The target is the chaperone NapD from Sutterella.

Target sequence: MNCSAVLVVARPGRLDAAAEAVAQVEGVFVHQRDEDHDRLICTIEAETEREEVARFNAVSRLEPVLDASLLSHYVGLDADE

Starting antibody Fv, numbered sequentially along each chain: VH: QVQLVQSGAEVKKPGSSVKVSCKASGGSIYDLIVSWVRQAPGQGLEWMGWILADFGLTNYAQKFQGRVIITADESSNTAYMELNSLKSEDTAVYYCAKPLMGYSKYDDDDDDDDLDIWGQGTMVTVSS VL: DIVLTQTPLSLPVSLGDQASISCRSSQSLLFYDGDGLFHWYLQKPGQSPKLLIYKASNRASGVPDRFSGSGSGTDFTLKISRVEAEDLGVYFCSQYSFFPSLTFGAGTKLELK

Co-folded model of the target and the binder:
């Protein structure tokens, strides 16, 4: 199981749409929102690197998503213990 | 226009620690993914880690895991990099930076200059 | 980890020469149907690195037309059509990948003969 943490920047005013769209992508989970800056932290989980890459690409291409940045390849959630 | 201004040069003894500051102006440090990159004299660039303070997230390069602590303070608008157990090979210029790191649908846009921001560097000399 | 290998490490030139700098990635950076997150920086003495070319072939704002970047996958090239004095310094290639680290090449020093 591969896991990535991703910072998603929504288009201005589109945070809710972006969060909803991102959550529809298989293996992608929204963990935090920053309403003031239209940003999300999410994780992408996949069995293989190829699947992980495909899911990241799907997120980055969503209409309400302006930008996606890879933060970590392993689980980088501070709340996971 | 965000700018990053770093603390002044330091001279340290082996085994001690250094804490380099990186103050943002023209924007909030909490809005940035702030990376720390070092460059030994005559050498290339070496990434140390990053912080995304708004979300309480840090990530450290494996080489520095256990020796580096990256923090940020919202009230002073300043990020910090602390490197412990210094050795002579830690002599370098230390940069804080927000390199261009994202995928964007509008990556042909001229706005990329606003997203690639480097501090002026801080020389840390470790000598016995 | 991805390793970026630059050649040459030193490139002596005369002003007005063409210059070509190569960077090879240990893994394909053709990650997203695009040119990947591969960038070129110029660092002049006493200065921080400055973004020159982003995503392999796009000139950053204010970068003259004499600079061009090309390549995809594992092999990338920076060309300067006519070297000027202000172009002297150290050129670094860099990459971001979904394997969460910044990687830099060792640098190419462009210097006068």
């Amino acid at each position: 199981m591969n896991c990535s943490a991703v910072l998603v920047v929504a288009r201005p005013g589109r945070l809710d749409a972006a969060a909803e769209a991102v959550a529809q992508v298989e293996g992608v989970f929204v963990h935090q929102r920053d309403e003031d800056h239209d940003r999300l932290i999410c994780t992408i989980e996949a069995e293989t690197e190829r699947e992980e890459v495909a899911r990241f690409n799907a997120v980055s291409r969503l209409e309400p998503v302006l930008d996606a940045s890879l933060l970590s390849h392993y689980v980088g959630l501070d709340a996971d213990e | 226009q965000v700018q990053l201004v770093q603390s002044g040069a330091e001279v340290k003894k082996p085994g001690s620690s250094v804490k380099v500051s990186c103050k943002a102006s023209g924007g909030s440090i909490y809005d940035l993914i702030v990376s720390w990159v070092r460059q030994a004299p005559g050498q290339g660039l070496e990434w140390m880690g990053w912080i995304l303070a708004d979300f309480g997230l840090t990530n450290y390069a494996q080489k520095f895991q256990g020796r580096v602590i990256i923090t940020a303070d919202e009230s002073s608008n300043t990020a910090y990099m602390e490197l412990n157990s210094l050795k002579s090979e830690d002599t370098a210029v230390y940069y804080c930076a927000k390199p261009l790191m994202g995928y964007s649908k509008y990556d042909d846009d001229d706005d990329d200059d606003d997203l690639d921001i480097w501090g002026q560097g801080t020389m840390v000399t470790v000598s016995s | 980890d991805i390793v970026l290998t630059q050649t040459p490490l030193s490139l002596p030139v005369s002003l007005g020469d063409q210059a070509s700098i190569s960077c090879r990635s240990s893994q394909s950076l053709l990650f997203y149907d695009g040119d990947g997150l591969f960038h070129w920086y110029l660092q002049k003495p006493g200065q921080s690195p400055k973004l020159l070319i982003y995503k392999a072939s796009n000139r950053a704002s204010g970068v003259p037309d004499r600079f061009s970047g090309s390549g995809s996958g594992t092999d990338f090239t920076l060309k300067i059509s006519r070297v000027e004095a202000e172009d002297l310094g150290v050129y670094f290639c860099s990459q971001y990948s979904f394997f969460p680290s910044l990687t830099f090449g060792a640098g190419t020093k462009l210097e006068l003969k």

Nothing here has been assayed: all structures and effects on binding are model predictions.

## Variant 1: heavy 59

Following heavy p.Asn59Lys, the binder is predicted to bind more weakly. Asn59, in CDR-H2, only grazes target Leu71, Ser72 and Tyr74. The longer, charged lysine may fit poorly here, but no reliable pose emerges to show why. The starting sequence remains the working design.

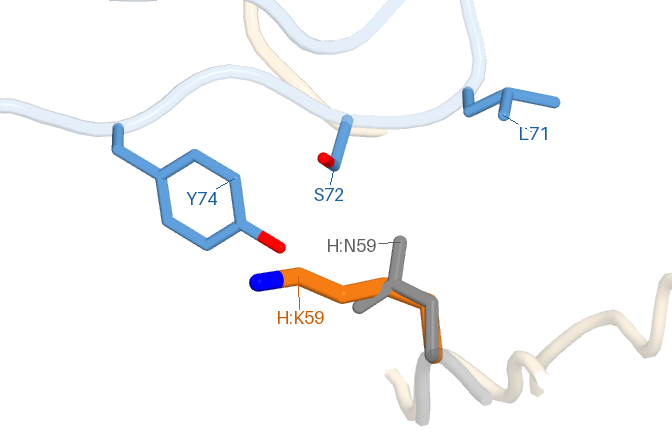
Heavy p.Asn59Lys near target Leu71, Ser72 and Tyr74, with the old side chain gray, the new one orange and target residues blue. These views use one predicted model apiece and draw its polar contacts as dashes; the discussion ignores those that don't recur across predictions.

## Variant 2: heavy 55 and 103

If heavy p.Phe55Tyr/p.Tyr103Phe were made, binding would probably be compromised. Phe55, in CDR-H2, lies against target Leu7, Gln32, Asp34, Arg39 and Ile41. Tyr103, in CDR-H3, contacts target Phe56 and makes backbone hydrogen bonds to Asp67 and Ala68. The variant's placement is uncertain, and either substitution could be responsible. Neither is kept.

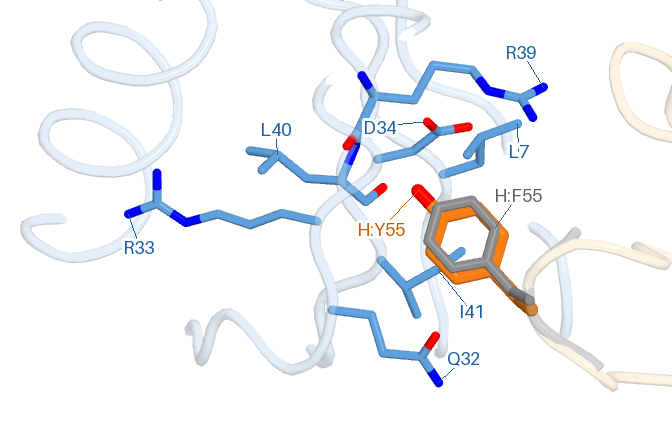
Heavy p.Phe55Tyr, laid onto the earlier pose, by target Leu7, Asp34 and Ile41.

## Variant 3: heavy 55

Applied alone, heavy p.Phe55Tyr is predicted to be detrimental to binding. One added hydroxyl is enough to leave the pose in doubt, suggesting a close fit around the ring near target Leu7 and Ile41. Phe55 stays.

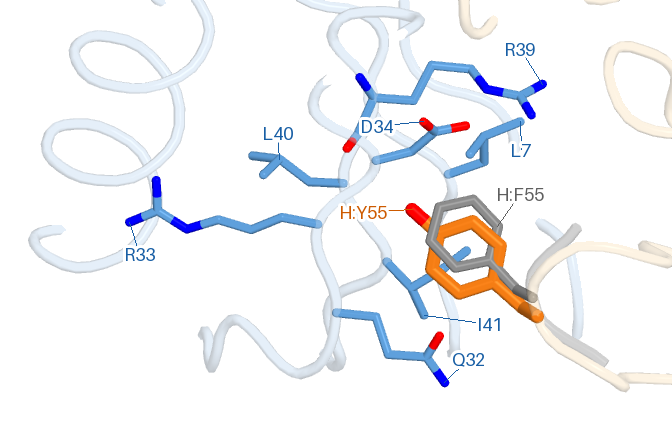
Heavy p.Phe55Tyr, laid onto the earlier pose, by target Leu7, Arg39 and Ile41.

## Variant 4: heavy 103

Swapping in heavy p.Tyr103Trp is expected to leave a weaker binder. No dependable pose is found. The larger indole may crowd target Phe56 or displace the backbone from Asp67 and Ala68, and it is not adopted.

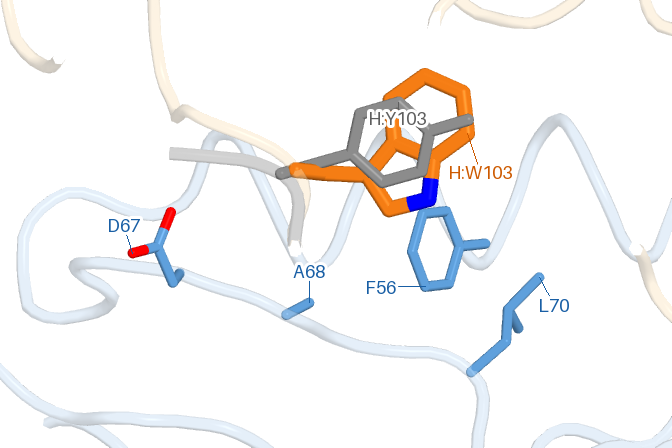
Heavy p.Tyr103Trp beside target Phe56, Asp67 and Ala68.

## Variant 5: light 97

Probably, light p.Ser97Met leaves the binder binding about as tightly. In CDR-L3, serine skims target Leu70, while methionine skims Leu70 and His73 without settling against either. Heavy Lys105 also loses a hydrogen bond to the backbone of target Glu63. The working design is unchanged.

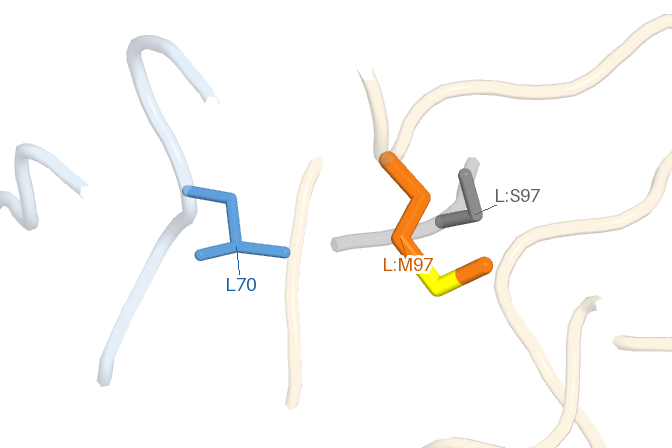
Light p.Ser97Met near target Leu70.

## Variant 6: light 99

Following light p.Phe99Leu, the binder should, by prediction, bind about as tightly as the working design. This CDR-L3 position trades contact with target Glu49 for His73, and light Pro100 loses contact with target Ser72. An aromatic ring seems dispensable here, but Phe99 is retained.

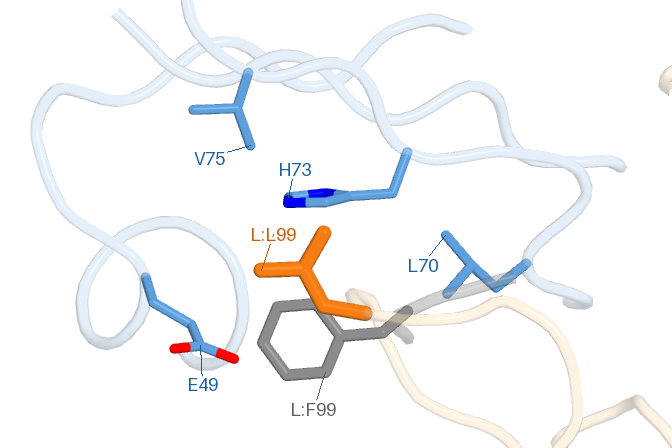
Light p.Phe99Leu near target Glu49 and His73.

## Variant 7: heavy 59 and 102

Following heavy p.Asn59Asp/p.Gly102Ile, computed binding is about as strong as before. Both positions remain marginal: Asp59 brushes target Ser72 and Tyr74, and Ile102, in CDR-H3, brushes Ser69. Heavy Ser104 gains a hydrogen bond to target Asp67, while the contacts with target Glu63 and Ser72 made by heavy Lys105 and light Pro100 lapse. The pair is set aside.

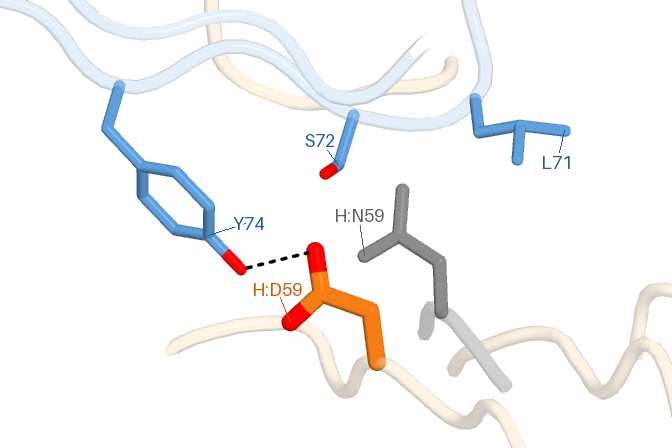
Heavy p.Asn59Asp near target Leu71, Ser72 and Tyr74.

## Variant 8: heavy 31 and 55

If heavy p.Asp31Ser/p.Phe55His were made, binding would likely suffer. Asp31, in CDR-H1, makes a backbone hydrogen bond to target Arg39. Serine removes a negative charge near that arginine, and histidine makes the ring at 55 more polar. Without a trustworthy pose or separate tests, neither can be singled out. Both are dropped.

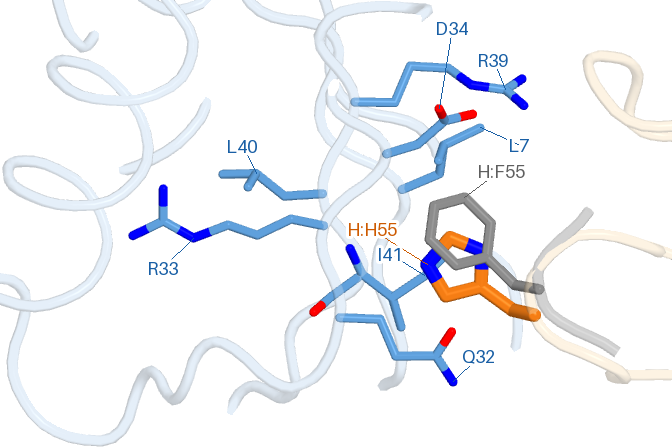
Heavy p.Phe55His, laid onto the earlier pose, by target Leu7, Arg39 and Ile41.

## Variant 9: heavy 103

Applied to this binder, heavy p.Tyr103Lys is predicted to harm binding. The model cannot place it with confidence. A charged side chain plausibly suits the nonpolar face of target Phe56 poorly, even with Asp67 nearby. Lysine is not carried forward.

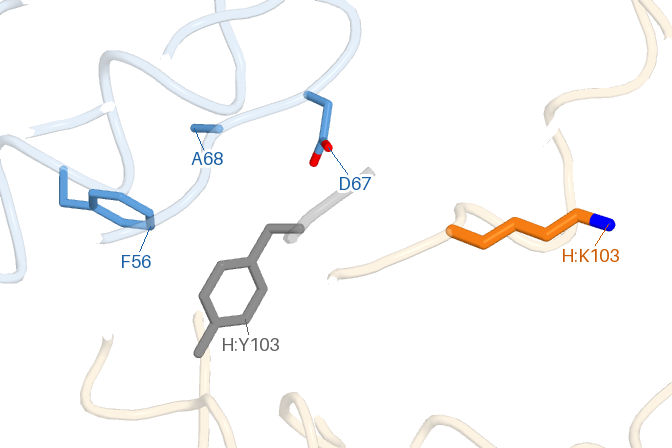
Heavy p.Tyr103Lys, laid onto the earlier pose, by target Phe56, Asp67 and Ala68.

## Variant 10: heavy 55

Swapping in heavy p.Phe55Lys is expected to give a weaker binder, again without a credible pose. Lysine gives up the flat hydrophobic surface against target Leu7 and Ile41 and brings positive charge toward Arg39, which may outweigh any attraction to Asp34. Phe55 remains.

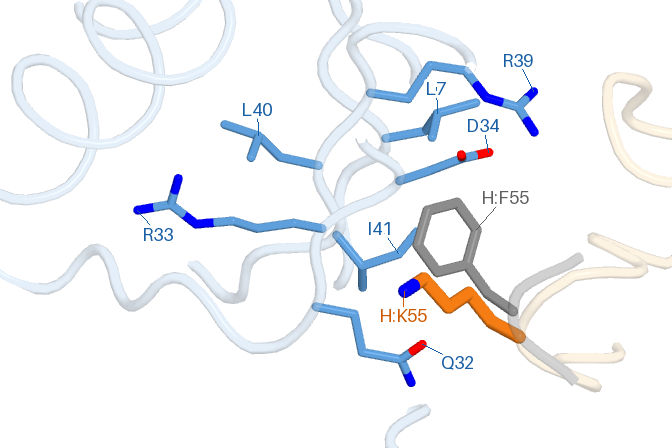
Heavy p.Phe55Lys, laid onto the earlier pose, by target Asp34, Arg39 and Ile41.

## Variant 11: heavy 57 and 103

Probably, heavy p.Leu57Met/p.Tyr103Met leaves the binder binding more tightly. In CDR-H2, Met57 keeps leucine's contact with target Ile41 and adds Leu71. Met103 preserves the contact with target Phe56 and the backbone pairing with Ala68, but loses the bond to Asp67. Heavy Tyr30 gains a backbone hydrogen bond to target Arg39, while heavy Lys105 releases target Glu63 and light Pro100 releases target Ser72.

Flexible, nonpolar methionines may adapt well to these hydrophobic patches, although their contributions cannot be separated. This becomes the working design.

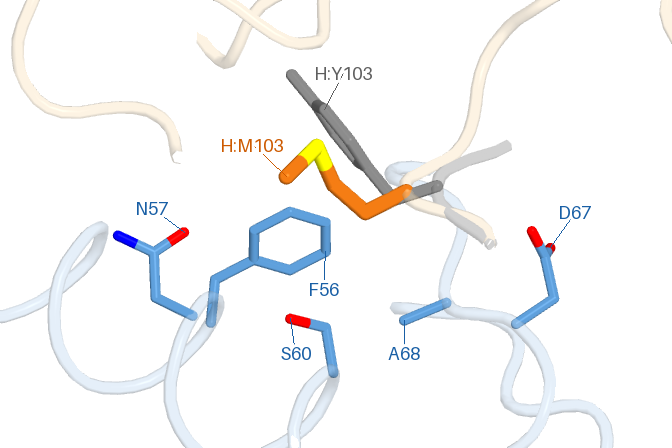
Heavy p.Tyr103Met beside target Phe56, Ser60 and Ala68.

## Variant 12: heavy 31 and 105

Following heavy p.Asp31Gln/p.Lys105Val, the binder is predicted to bind about as tightly as the working design. Gln31 exchanges aspartate's salt bridge to target Arg39 for hydrogen bonding and packing with His37. Heavy Tyr30 and Asp54 also lose contacts with that arginine.

In CDR-H3, Lys105 bonds to the backbone of target Arg61, Leu62, Val65 and Leu66, whereas valine makes no lasting contact. Relief of repulsion from target Arg11 may offset some of this loss. Neither substitution is kept.

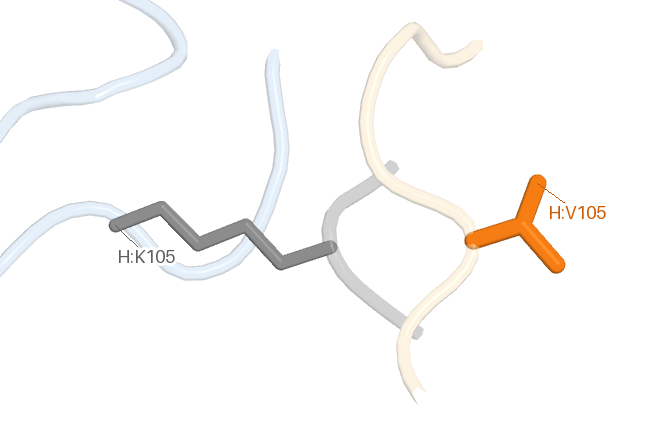
Heavy p.Lys105Val, with the old binder laid onto the new pose and no target residue close enough to draw.

## Variant 13: heavy 55 and light 99

If heavy p.Phe55Leu/light p.Phe99Leu were made, binding would probably be severely compromised. No convincing pose remains. Light Phe99 now rests on target His73, and its replacement was roughly neutral in the starting design. Suspicion therefore falls on heavy Leu55, which may not cover the patch around target Leu7 and Ile41 as a phenyl ring does. Both phenylalanines stay.

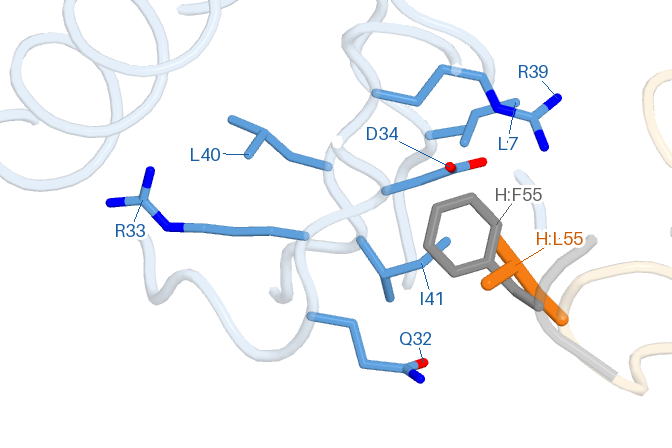
Heavy p.Phe55Leu by target Leu7, Gln32 and Ile41.

## Variant 14: heavy 30 and light 37

Applied together, heavy p.Tyr30Trp/light p.Leu37Ala are predicted to be detrimental to binding. In CDR-H1, position 30 loses its backbone hydrogen bond to target Arg39. In CDR-L1, the shorter alanine loses leucine's glancing contact with target Leu70, which light Phe31 now touches. Either loss might matter, and the pair is discarded.

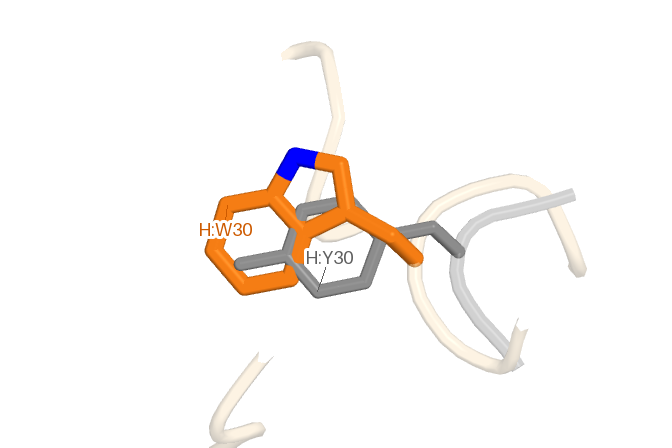
Heavy p.Tyr30Trp, with no target residue close enough to draw.

## Variant 15: heavy 101

Swapping in heavy p.Met101Leu is expected to leave a stronger binder. In CDR-H3, methionine grazes target Ser69 and Leu70, and leucine only Ser69. Light Pro100 regains target Ser72, but heavy Tyr30 and Asp54 lose contacts with target Arg39, and heavy Met57 leaves target Ile41. These contacts do not explain the gain; perhaps leucine steadies the loop. It joins the working design.

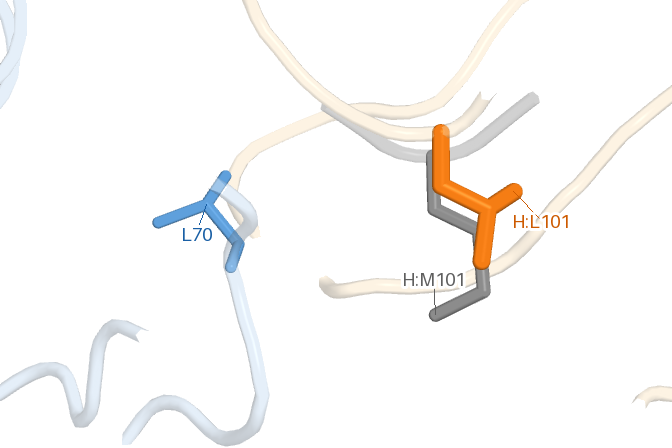
Heavy p.Met101Leu near target Leu70.

## Variant 16: heavy 113 and light 98

Probably, heavy p.Asp113His/light p.Phe98Leu leaves the binder binding more tightly. Heavy 113 makes no persistent target contact with either residue, though histidine removes a charge from the very acidic CDR-H3. In CDR-L3, Leu98 keeps target Glu52 and His73 and adds Glu49, giving up Val53, Phe56, Leu70 and a backbone hydrogen bond to His73. The contacts offer no clear explanation, and neither substitution is isolated. Both are kept.

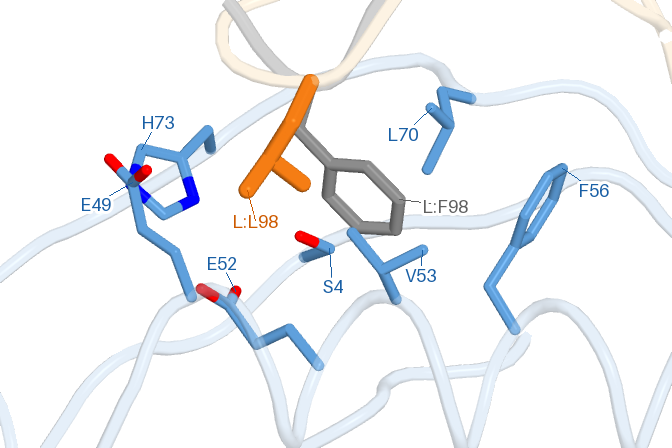
Light p.Phe98Leu among target Glu49, Glu52, Phe56 and His73.

## What the predictions favor

The best design carries heavy p.Leu57Met/p.Met101Leu/p.Tyr103Met/p.Asp113His and light p.Phe98Leu. It is predicted to bind far better than the start, with moderate confidence in the interface.

Final sequence: VH: QVQLVQSGAEVKKPGSSVKVSCKASGGSIYDLIVSWVRQAPGQGLEWMGWILADFGMTNYAQKFQGRVIITADESSNTAYMELNSLKSEDTAVYYCAKPLLGMSKYDDDDDDHDLDIWGQGTMVTVSS VL: DIVLTQTPLSLPVSLGDQASISCRSSQSLLFYDGDGLFHWYLQKPGQSPKLLIYKASNRASGVPDRFSGSGSGTDFTLKISRVEAEDLGVYFCSQYSLFPSLTFGAGTKLELK

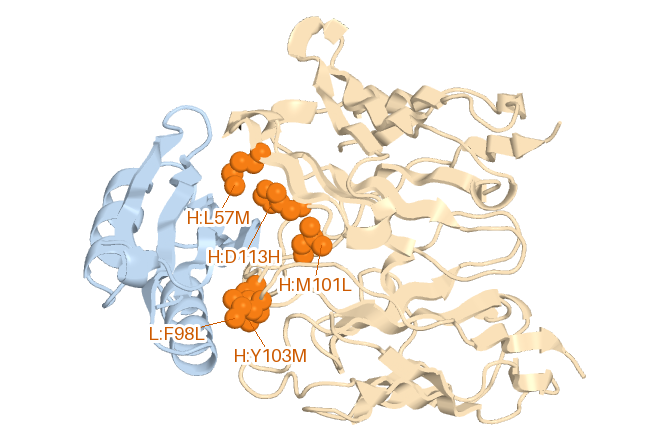
The final complex, target pale blue and binder pale orange, with side chains that differ from the start as orange spheres.

The predictions favor hydrophobic cover for the target's strands. Heavy Phe55 sits on target Leu7 and Ile41, supported by heavy Ile33, Trp50, Leu52 and Met57 across target Leu7 and Leu71. On the helix, heavy Met103 and light Tyr32 meet target Phe56, while light Leu98 lies between target Glu49, Glu52 and His73. Heavy 103 appears to suit an uncharged side chain no bulkier than tyrosine, with its backbone paired to target Ala68.

Acidic residues meet the target's arginines: heavy Asp31 and Asp54 at Arg39, heavy Asp109 at Arg11, and light Asp33 at Arg61. Heavy Lys105 makes many contacts but seems replaceable, at least alongside heavy Gln31.

The predictions argue against tryptophan or lysine at heavy 103, lysine at heavy 59 and, above all, replacing heavy Phe55, since every variant that does so fares worse.